Fitting a nanobody to the helices of a DUF86 protein

A methionine lay at the heart of this site, on a helical surface with leucines and alanines around it and a pair of arginines to one side. The target was a DUF86 domain-containing protein from Promicromonospora, and the binder was a nanobody, numbered here sequentially along its chain. All the structures and outcomes that follow are computed predictions, untested by experiment.

Target sequence: MTGGVAGSTGGDGAADREKVARYLADLARFGEQARRLVSEGHEAYMAQTFDGERSRGFGEHIVLNIATVAERLPEWFKEQHPDIGWPALKGMRNLIAHVYDGVDDELVWRALEKRVPWMVEELLH

Starting nanobody: QVKLEESGGGSVQTGGSLRLTCAASGRTISEFTIGWFRQAPGKEREFVSGIIPWLDYPGYADSVKGRFTISRDNAKNTVDLQMNSLKPEDTAIYYCAAAGADEFNFKESLFDYWGQGTQVTVSS

Modelled complex:
């Protein structure tokens, strides 16, 4: 139930924007993780070795974290950024979260290499 | 809702080329994963080619790899299928279909919106 102080100041825009700022800081951190992972190279990411398995696992983790933060962003913010492709990001999360048998590693790599850095840049600036 | 219209079908000789266009109206093509499917007489409808616009990722059935090229034009709100080196086996009705932006594979059951189809006939 709503139990807080009803009718307090209507200037909650600052609080709401502060919450968005914290989520965007999380996205910046995940974007840097993606950049570092991608810098190790496509061949290393795809390698059929234990190291490759760890890289792909971390890549999926990054995408899942980004998608989780994106889901928590308020609708008014997402409406200001329709070109990000919020439904597609949700779909990528569902693909990775084992609702679906197997994931195409090339799709995750392409998201980490190109889409994630672009999204972070668009949302932070 | 999105409405899809195919064009560019017709008859050609073996070895010829055709370019199919799927034009979307009502919504922007980039909101959807787009697929081309075909159905030959007496056969099940099968996947031909598709594009995942969020990642700009094209996919092709093995039978058309190297001969067909899919492309997207956001300004025209279209997806084209360039079909080269056509064979009699390519004779079919070709359908354009759209799935939600959250679909990352070309499984036919995921496609909610379908065009009327366009006939492609390849003679020997």
């Amino acid at each position: 139930m709503t139990g807080g102080v009803a009718g307090s100041t209507g200037g909650d825009g600052a609080a709401d924007r502060e919450k968005v700022a914290r989520y965007l800081a999380d996205l910046a951190r995940f974007g840097e993780q993606a950049r570092r992972l991608v810098s190790e190279g496509h061949e290393a990411y795809m390698a059929q070795t234990f190291d490759g398995e760890r890289s792909r696992g971390f890549g999926e983790h990054i995408v899942l974290n980004i998608a989780t933060v994106a889901e928590r962003l308020p609708e008014w913010f997402k409406e200001q950024h329709p070109d990000i492709g919020w439904p597609a990001l949700k779909g990528m999360r569902n693909l990775i979260a084992h609702v679906y048998d197997g994931v195409d590693d090339e799709l995750v790599w392409r998201a980490l290499e190109k889409r994630v850095p672009w999204m972070v840049e668009e949302l932070l600036h | 809702q999105v409405k899809l219209e195919e064009s560019g079908g017709g008859s050609v000789q073996t070895g010829g080329s055709l370019r199919l266009t799927c034009a979307a109206s009502g919504r922007t093509i980039s909101e959807f994963t787009i697929g081309w499917f075909r159905q030959a007489p007496g056969k099940e409808r099968e996947f031909v080619s598709g594009i995942i616009p969020w990642l700009d990722y094209p996919g092709y059935a093995d039978s058309v790899k190297g001969r067909f090229t899919i492309s997207r034009d956001n300004a025209k709100n279209t997806v084209d299928l360039q079909m080269n080196s056509l064979k009699p086996e390519d004779t079919a009705i070709y359908y354009c279909a759209a799935a939600g932006a959250d679909e990352f594979n070309f499984k036919e059951s995921l496609f909610d919106y379908w065009g009327q189809g366009t006939q492609v006939t390849v003679s020997s």

In the starting model, Trp54 of the binder's CDR2 loop lay against target Ala88, Leu89, Met92, Arg115 and Met119 and hydrogen-bonded to the backbone of Ile84. Binder Leu55 and Tyr57 covered target Leu107 and Arg110, while CDR3 reached the region around target Ala88. Every substitution was made in the binder, and each variant was built on and compared with the incumbent, the best design up to that point.

The first variant was Ala101Gln, at a CDR3 alanine that touched target Ala88. Predicted affinity rose, and this became the incumbent. The glutamine kept that contact and extended to target Pro87, while binder Trp54 gained a hydrogen bond to the backbone of target Gly85. The longer side chain probably covered surface that a methyl group could not reach.

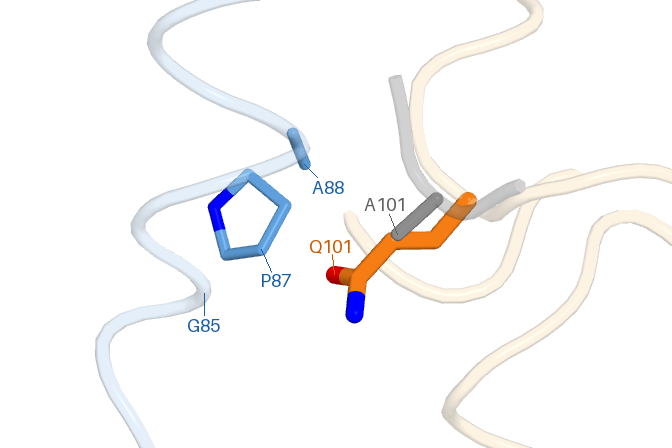
Ala101Gln beside target Gly85, Pro87 and Ala88, with the old side chain in gray, the new one in orange and target residues in blue. Here and below, any dashes link polar atoms that lie close in one sampled model; the text goes by what most predictions agree on, which may be fewer bonds.

Tyr57Phe removed the hydroxyl from a CDR2 ring that rested on target Leu107. The modelled interface deteriorated sharply, and the tyrosine stayed. The phenylalanine touched target Glu106 and Arg110 as well as Leu107, although binder Trp54 lost its packing against target Gly85. These contacts did not explain so large a fall.

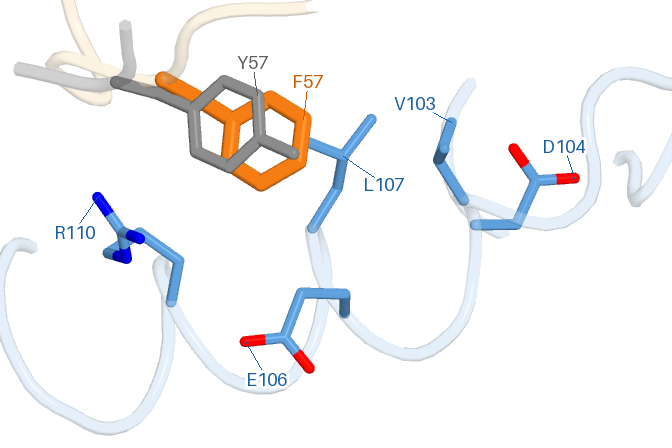
Tyr57Phe with target Val103, Asp104, Glu106, Leu107 and Arg110.

In CDR3, Phe104Leu replaced a ring that spread across target Ala88, Gly91, Met92 and Leu95. Predicted affinity fell, so the incumbent stood. Leucine reached only Gly91 and Met92, and binder Gln101 came away from target Ala88. In this setting the smaller side chain seemed to leave part of the nonpolar patch uncovered.

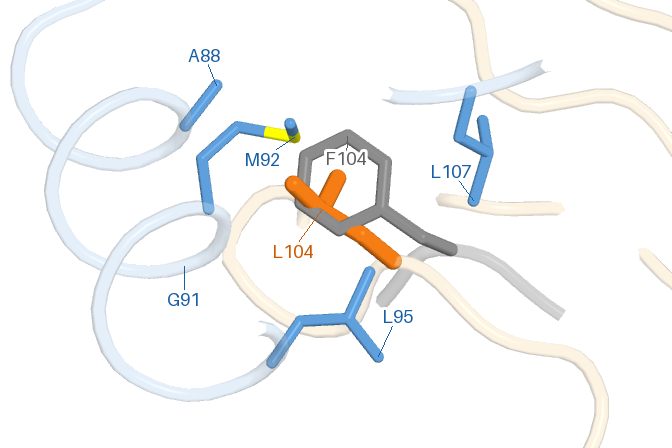
Phe104Leu with target Ala88, Gly91, Met92, Leu95 and Leu107.

Leu55Asn altered a CDR2 residue nestled among target Met92, Leu107, Arg110 and Ala111. Predicted affinity fell steeply, and the variant was dropped. It could not be placed reliably on the target. Asparagine is close to leucine in size, but its amide probably gave up favorable contact with water and found few partners in these largely greasy surroundings.

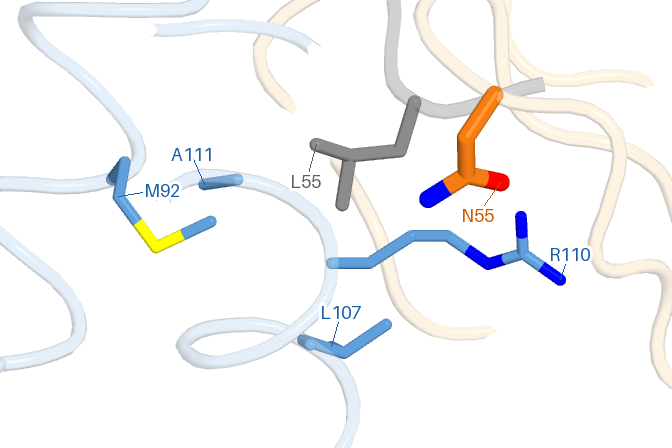
Leu55Asn laid onto the earlier design's pose, near target Met92, Leu107, Arg110 and Ala111.

Trp54Ile/Tyr57Phe/Asp102Glu/Phe104Leu changed both loops. Trp54 had sat against target Ala88, Leu89, Met92 and Arg115 and bonded to the Ile84 and Gly85 backbone. Tyr57 and Phe104 had the contacts already described, and Asp102 grazed target Pro87, Ala88 and Gly91. The modelled interface deteriorated badly, leaving the incumbent in place. No dependable binding position emerged. Isoleucine lacks both the broad face and the hydrogen-bond donor of an indole, but its share of the damage could not be separated from the rest.

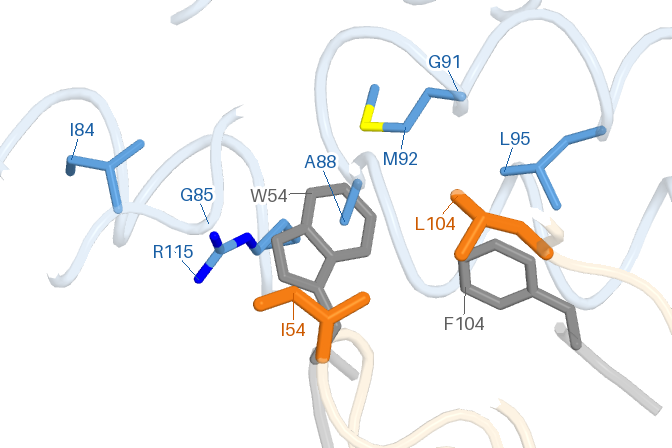
Trp54Ile and Phe104Leu with target Ile84, Gly85, Ala88, Gly91, Met92, Leu95 and Arg115.

Next came Ile52Asn/Asp56Ser/Tyr57Glu/Gln101Glu. Ile52 had brushed target Leu107 and Asp56 had brushed Arg110, while Tyr57 lay on Leu107 and Gln101 on Pro87 and Ala88. There was a large fall in predicted affinity, and none of these was kept. The binder's position was again uncertain. Putting carboxylates against nonpolar surface may have been costly, though no single substitution could be blamed.

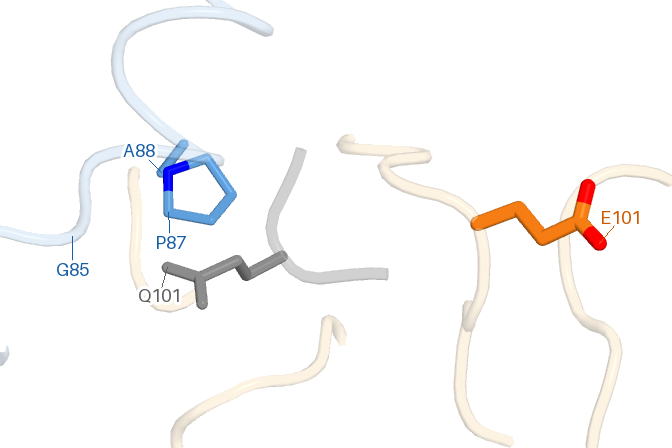
Gln101Glu laid onto the earlier design's pose, near target Gly85, Pro87 and Ala88.

Pro58Gln concerned a CDR2 proline that only skimmed target Arg110. The modelled interface deteriorated markedly, and the proline was retained. The glutamine made no lasting contact. Binder Ile52 settled onto target Leu107 and the backbone of binder Asp102 bonded to target Asn94, but Trp54 lost its bond to target Gly85 and Leu55 left target Arg110. Such scattered effects suggested that the proline's rigid ring had been shaping the loop.

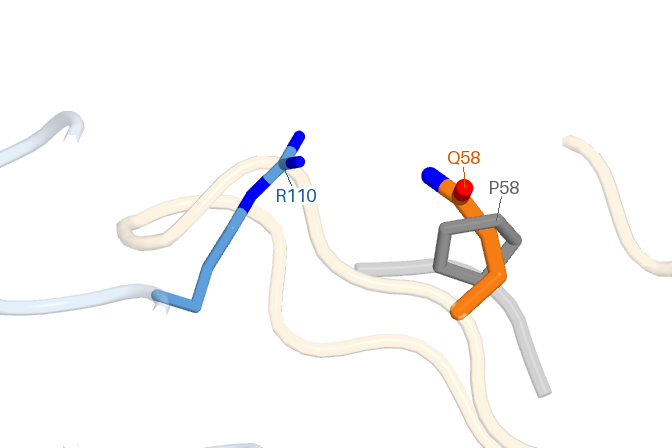
Pro58Gln beside target Arg110.

Phe104Gly removed the whole side chain that covered target Ala88, Gly91, Met92 and Leu95. Predicted affinity dropped a long way, and the incumbent was unchanged. The model offered no trustworthy arrangement of the complex. Glycine presumably left the patch bare and loosened CDR3, going much further than leucine had.

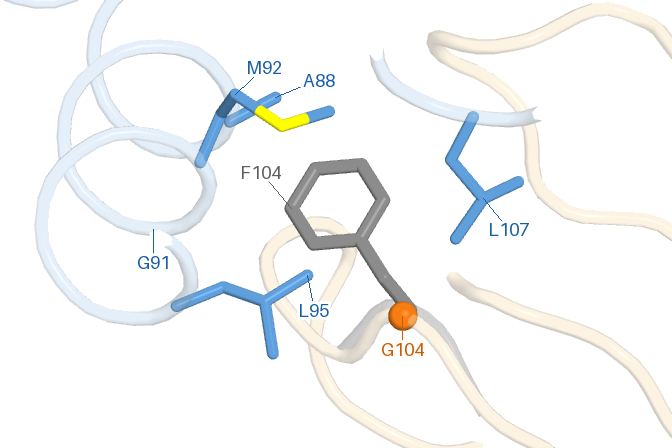
Phe104Gly laid onto the earlier design's pose, near target Ala88, Gly91, Met92, Leu95 and Leu107.

Pro53Gly/Tyr57Phe/Glu103Lys/Phe104Leu combined changes at two residues with no persistent target contact, Pro53 and Glu103, with changes at the rings lying on target Leu107 and around Met92. The modelled interface improved, and all four substitutions entered the incumbent. Phe57 and Leu104 touched the same residues as in their single variants, and Gly53 and Lys103 stayed clear of the target. Elsewhere, binder Ile52 met target Leu107, Leu55 reached target Arg115, and the Trp54 backbone hydrogen-bonded to that arginine. Trp54 gave up target Gly85, and Gln101 gave up Pro87.

Tyr57Phe and Phe104Leu had each lowered predicted affinity alone, so their effects apparently depended on context. Glycine may have let CDR2 settle differently, or the charge reversal at 103 may have mattered, but neither was tried separately.

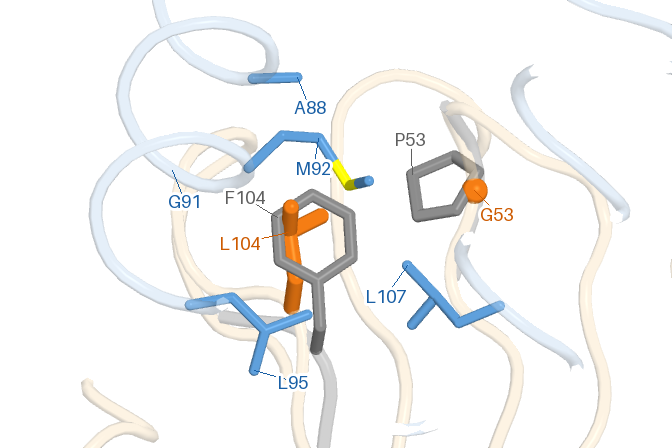
Phe104Leu and Pro53Gly with target Ala88, Gly91, Met92, Leu95 and Leu107.

Phe57Ser then took away the ring lying against target Glu106, Leu107 and Arg110. Predicted affinity fell heavily, and phenylalanine remained. Serine made only glancing contact with Leu107 and Arg110, and the recently gained contacts of binder Ile52, Trp54 and Leu55 all disappeared. The ring probably both covered the target leucine and braced the rest of CDR2.

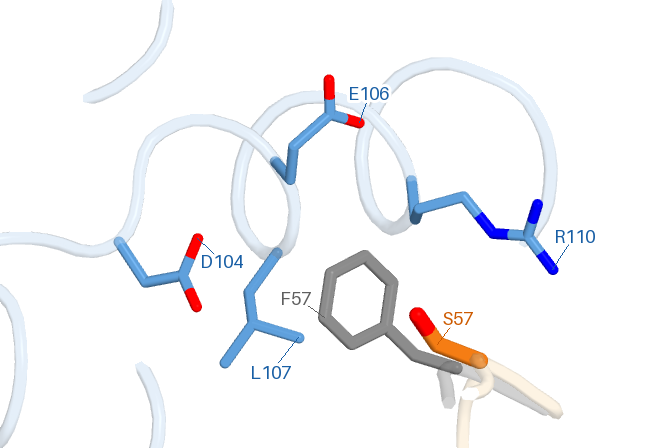
Phe57Ser with target Asp104, Glu106, Leu107 and Arg110.

Asn105Ile changed a CDR3 residue that had no consistent contact with the target. The modelled interface improved, making this the incumbent. Isoleucine lay against target Leu95, which binder position 104 had stopped touching when it became leucine. A branched hydrocarbon probably suited that surface better than an amide.

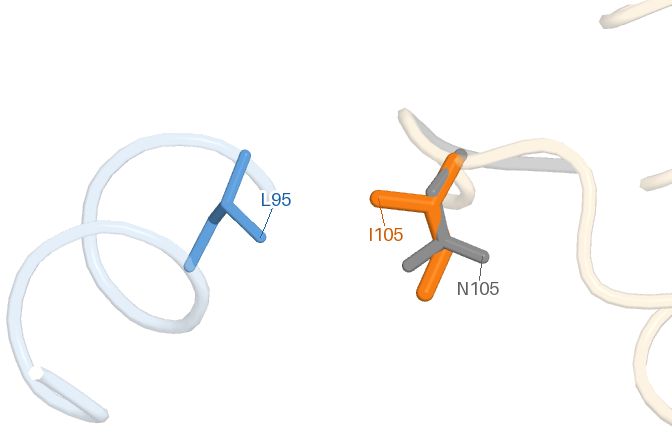
Asn105Ile beside target Leu95.

In Trp54Ile/Asp102Glu/Ile105Arg/Ser109Glu, the tryptophan had been wedged among target Ala88, Leu89, Met92 and Arg115, with hydrogen bonds to Ile84 and Arg115. Asp102 had touched target Pro87, Ile105 had touched Leu95, and Ser109 had no regular partner. Predicted affinity fell sharply, and the variant was set aside. As with the earlier variant containing Trp54Ile, the complex had no convincing geometry. That pointed toward the tryptophan, although both variants also carried Asp102Glu, and this one put a charge where the Leu95 contact had been.

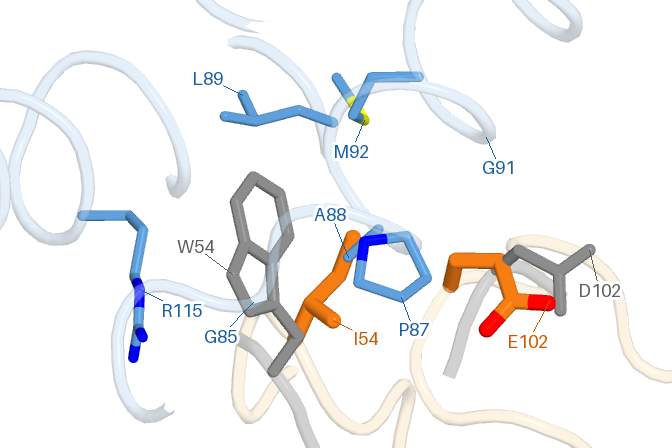
Trp54Ile and Asp102Glu laid onto the earlier design's pose, near target Gly85, Pro87, Ala88, Leu89, Gly91, Met92 and Arg115.

Phe57Asp/Gln101Met/Asp102Leu/Leu104Tyr replaced the CDR2 ring over target Leu107 along with the CDR3 residues touching target Ala88, Pro87, and Gly91 and Met92, respectively. The modelled interface deteriorated greatly, so the incumbent held. The binder found no well-defined position. Losing the ring at 57 was a plausible cause, given the serine result, but the CDR3 substitutions could also have contributed.

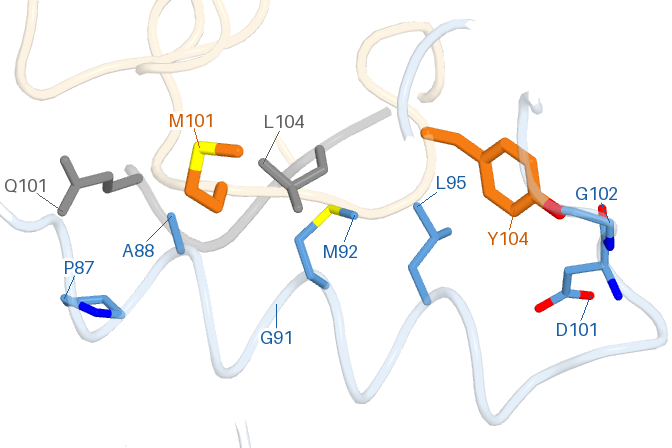
Gln101Met and Leu104Tyr laid onto the earlier design's pose, near target Pro87, Ala88, Gly91, Met92, Leu95, Asp101 and Gly102.

Gln101Ser/Asp102Glu/Glu108Pro/Ser109Glu stayed within CDR3, where Gln101 touched target Ala88, Asp102 touched Pro87, and the other two had no stable contact. Predicted affinity fell, and the set was not adopted. Ser101 no longer held contact with the target, though Glu102 reached both Pro87 and Ala88, and binder Leu104 picked up target Leu95. Shortening residue 101 may have outweighed those gains, or the new proline may have strained the loop.

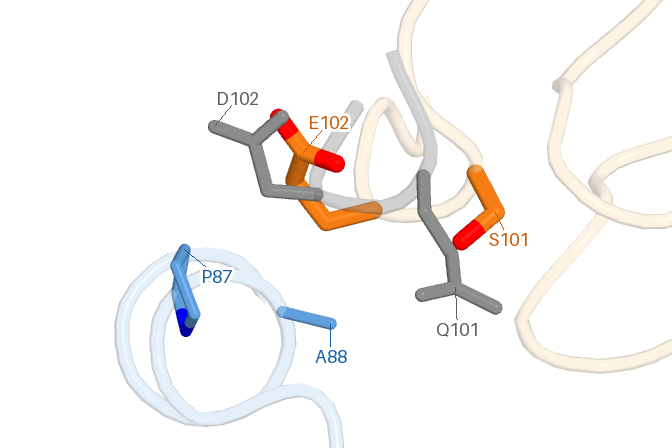
Asp102Glu and Gln101Ser near target Pro87 and Ala88, with the old binder laid onto the new pose.

Asp56Tyr replaced a CDR2 residue whose backbone hydrogen-bonded to target Arg110. The modelled interface deteriorated severely, and the aspartate was kept. Tyrosine only grazed the arginine, and the bond was gone. Because that bond came from the main chain, the bulky ring probably displaced the loop, and losing a negative charge near the arginine may have added to the cost.

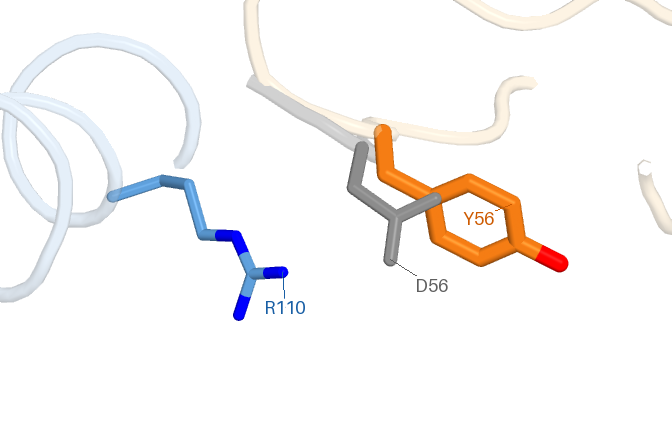
Asp56Tyr beside target Arg110.

The best design overall was therefore the Asn105Ile variant, which carried Pro53Gly/Tyr57Phe/Ala101Gln/Glu103Lys/Phe104Leu/Asn105Ile relative to the start. Its predicted affinity was far higher than that of the starting nanobody, and its interface was modelled with confidence.

Final nanobody: QVKLEESGGGSVQTGGSLRLTCAASGRTISEFTIGWFRQAPGKEREFVSGIIGWLDFPGYADSVKGRFTISRDNAKNTVDLQMNSLKPEDTAIYYCAAAGQDKLIFKESLFDYWGQGTQVTVSS

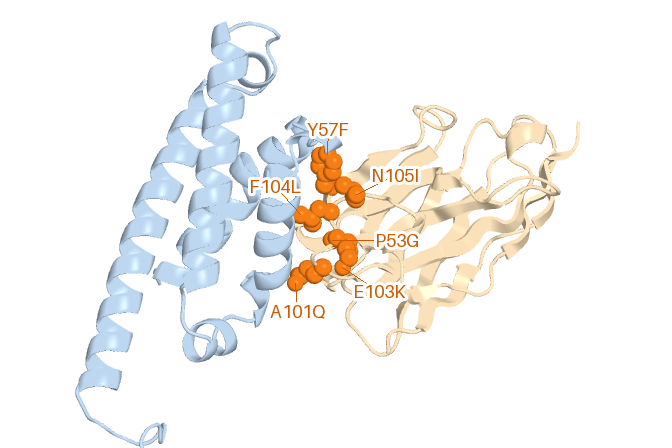
The whole final complex, with the target in pale blue, the binder in pale orange and the side chains that differ from the start as orange spheres.

For this target, the predictions favored a largely hydrophobic CDR2 secured by hydrogen bonds. Binder Trp54 spanned target Ala88 to Met92 and bonded to Ile84 and Arg115, though it was never varied alone. Leucine at 55 and an aromatic ring at 57 covered the surface around target Leu107, with Asp56 beside target Arg110 and Pro58 apparently supporting the loop. Phenylalanine at 57 and leucine at 104 were favored only in the company of Gly53 and Lys103.

In CDR3, the predictions preferred glutamine to alanine at 101 over target Ala88, a substantial nonpolar side chain at 104 over Gly91 and Met92, and isoleucine at 105 against Leu95. They argued against a polar residue at 55, a small one at 57 or 104, a bulky ring at 56, and giving up the proline at 58.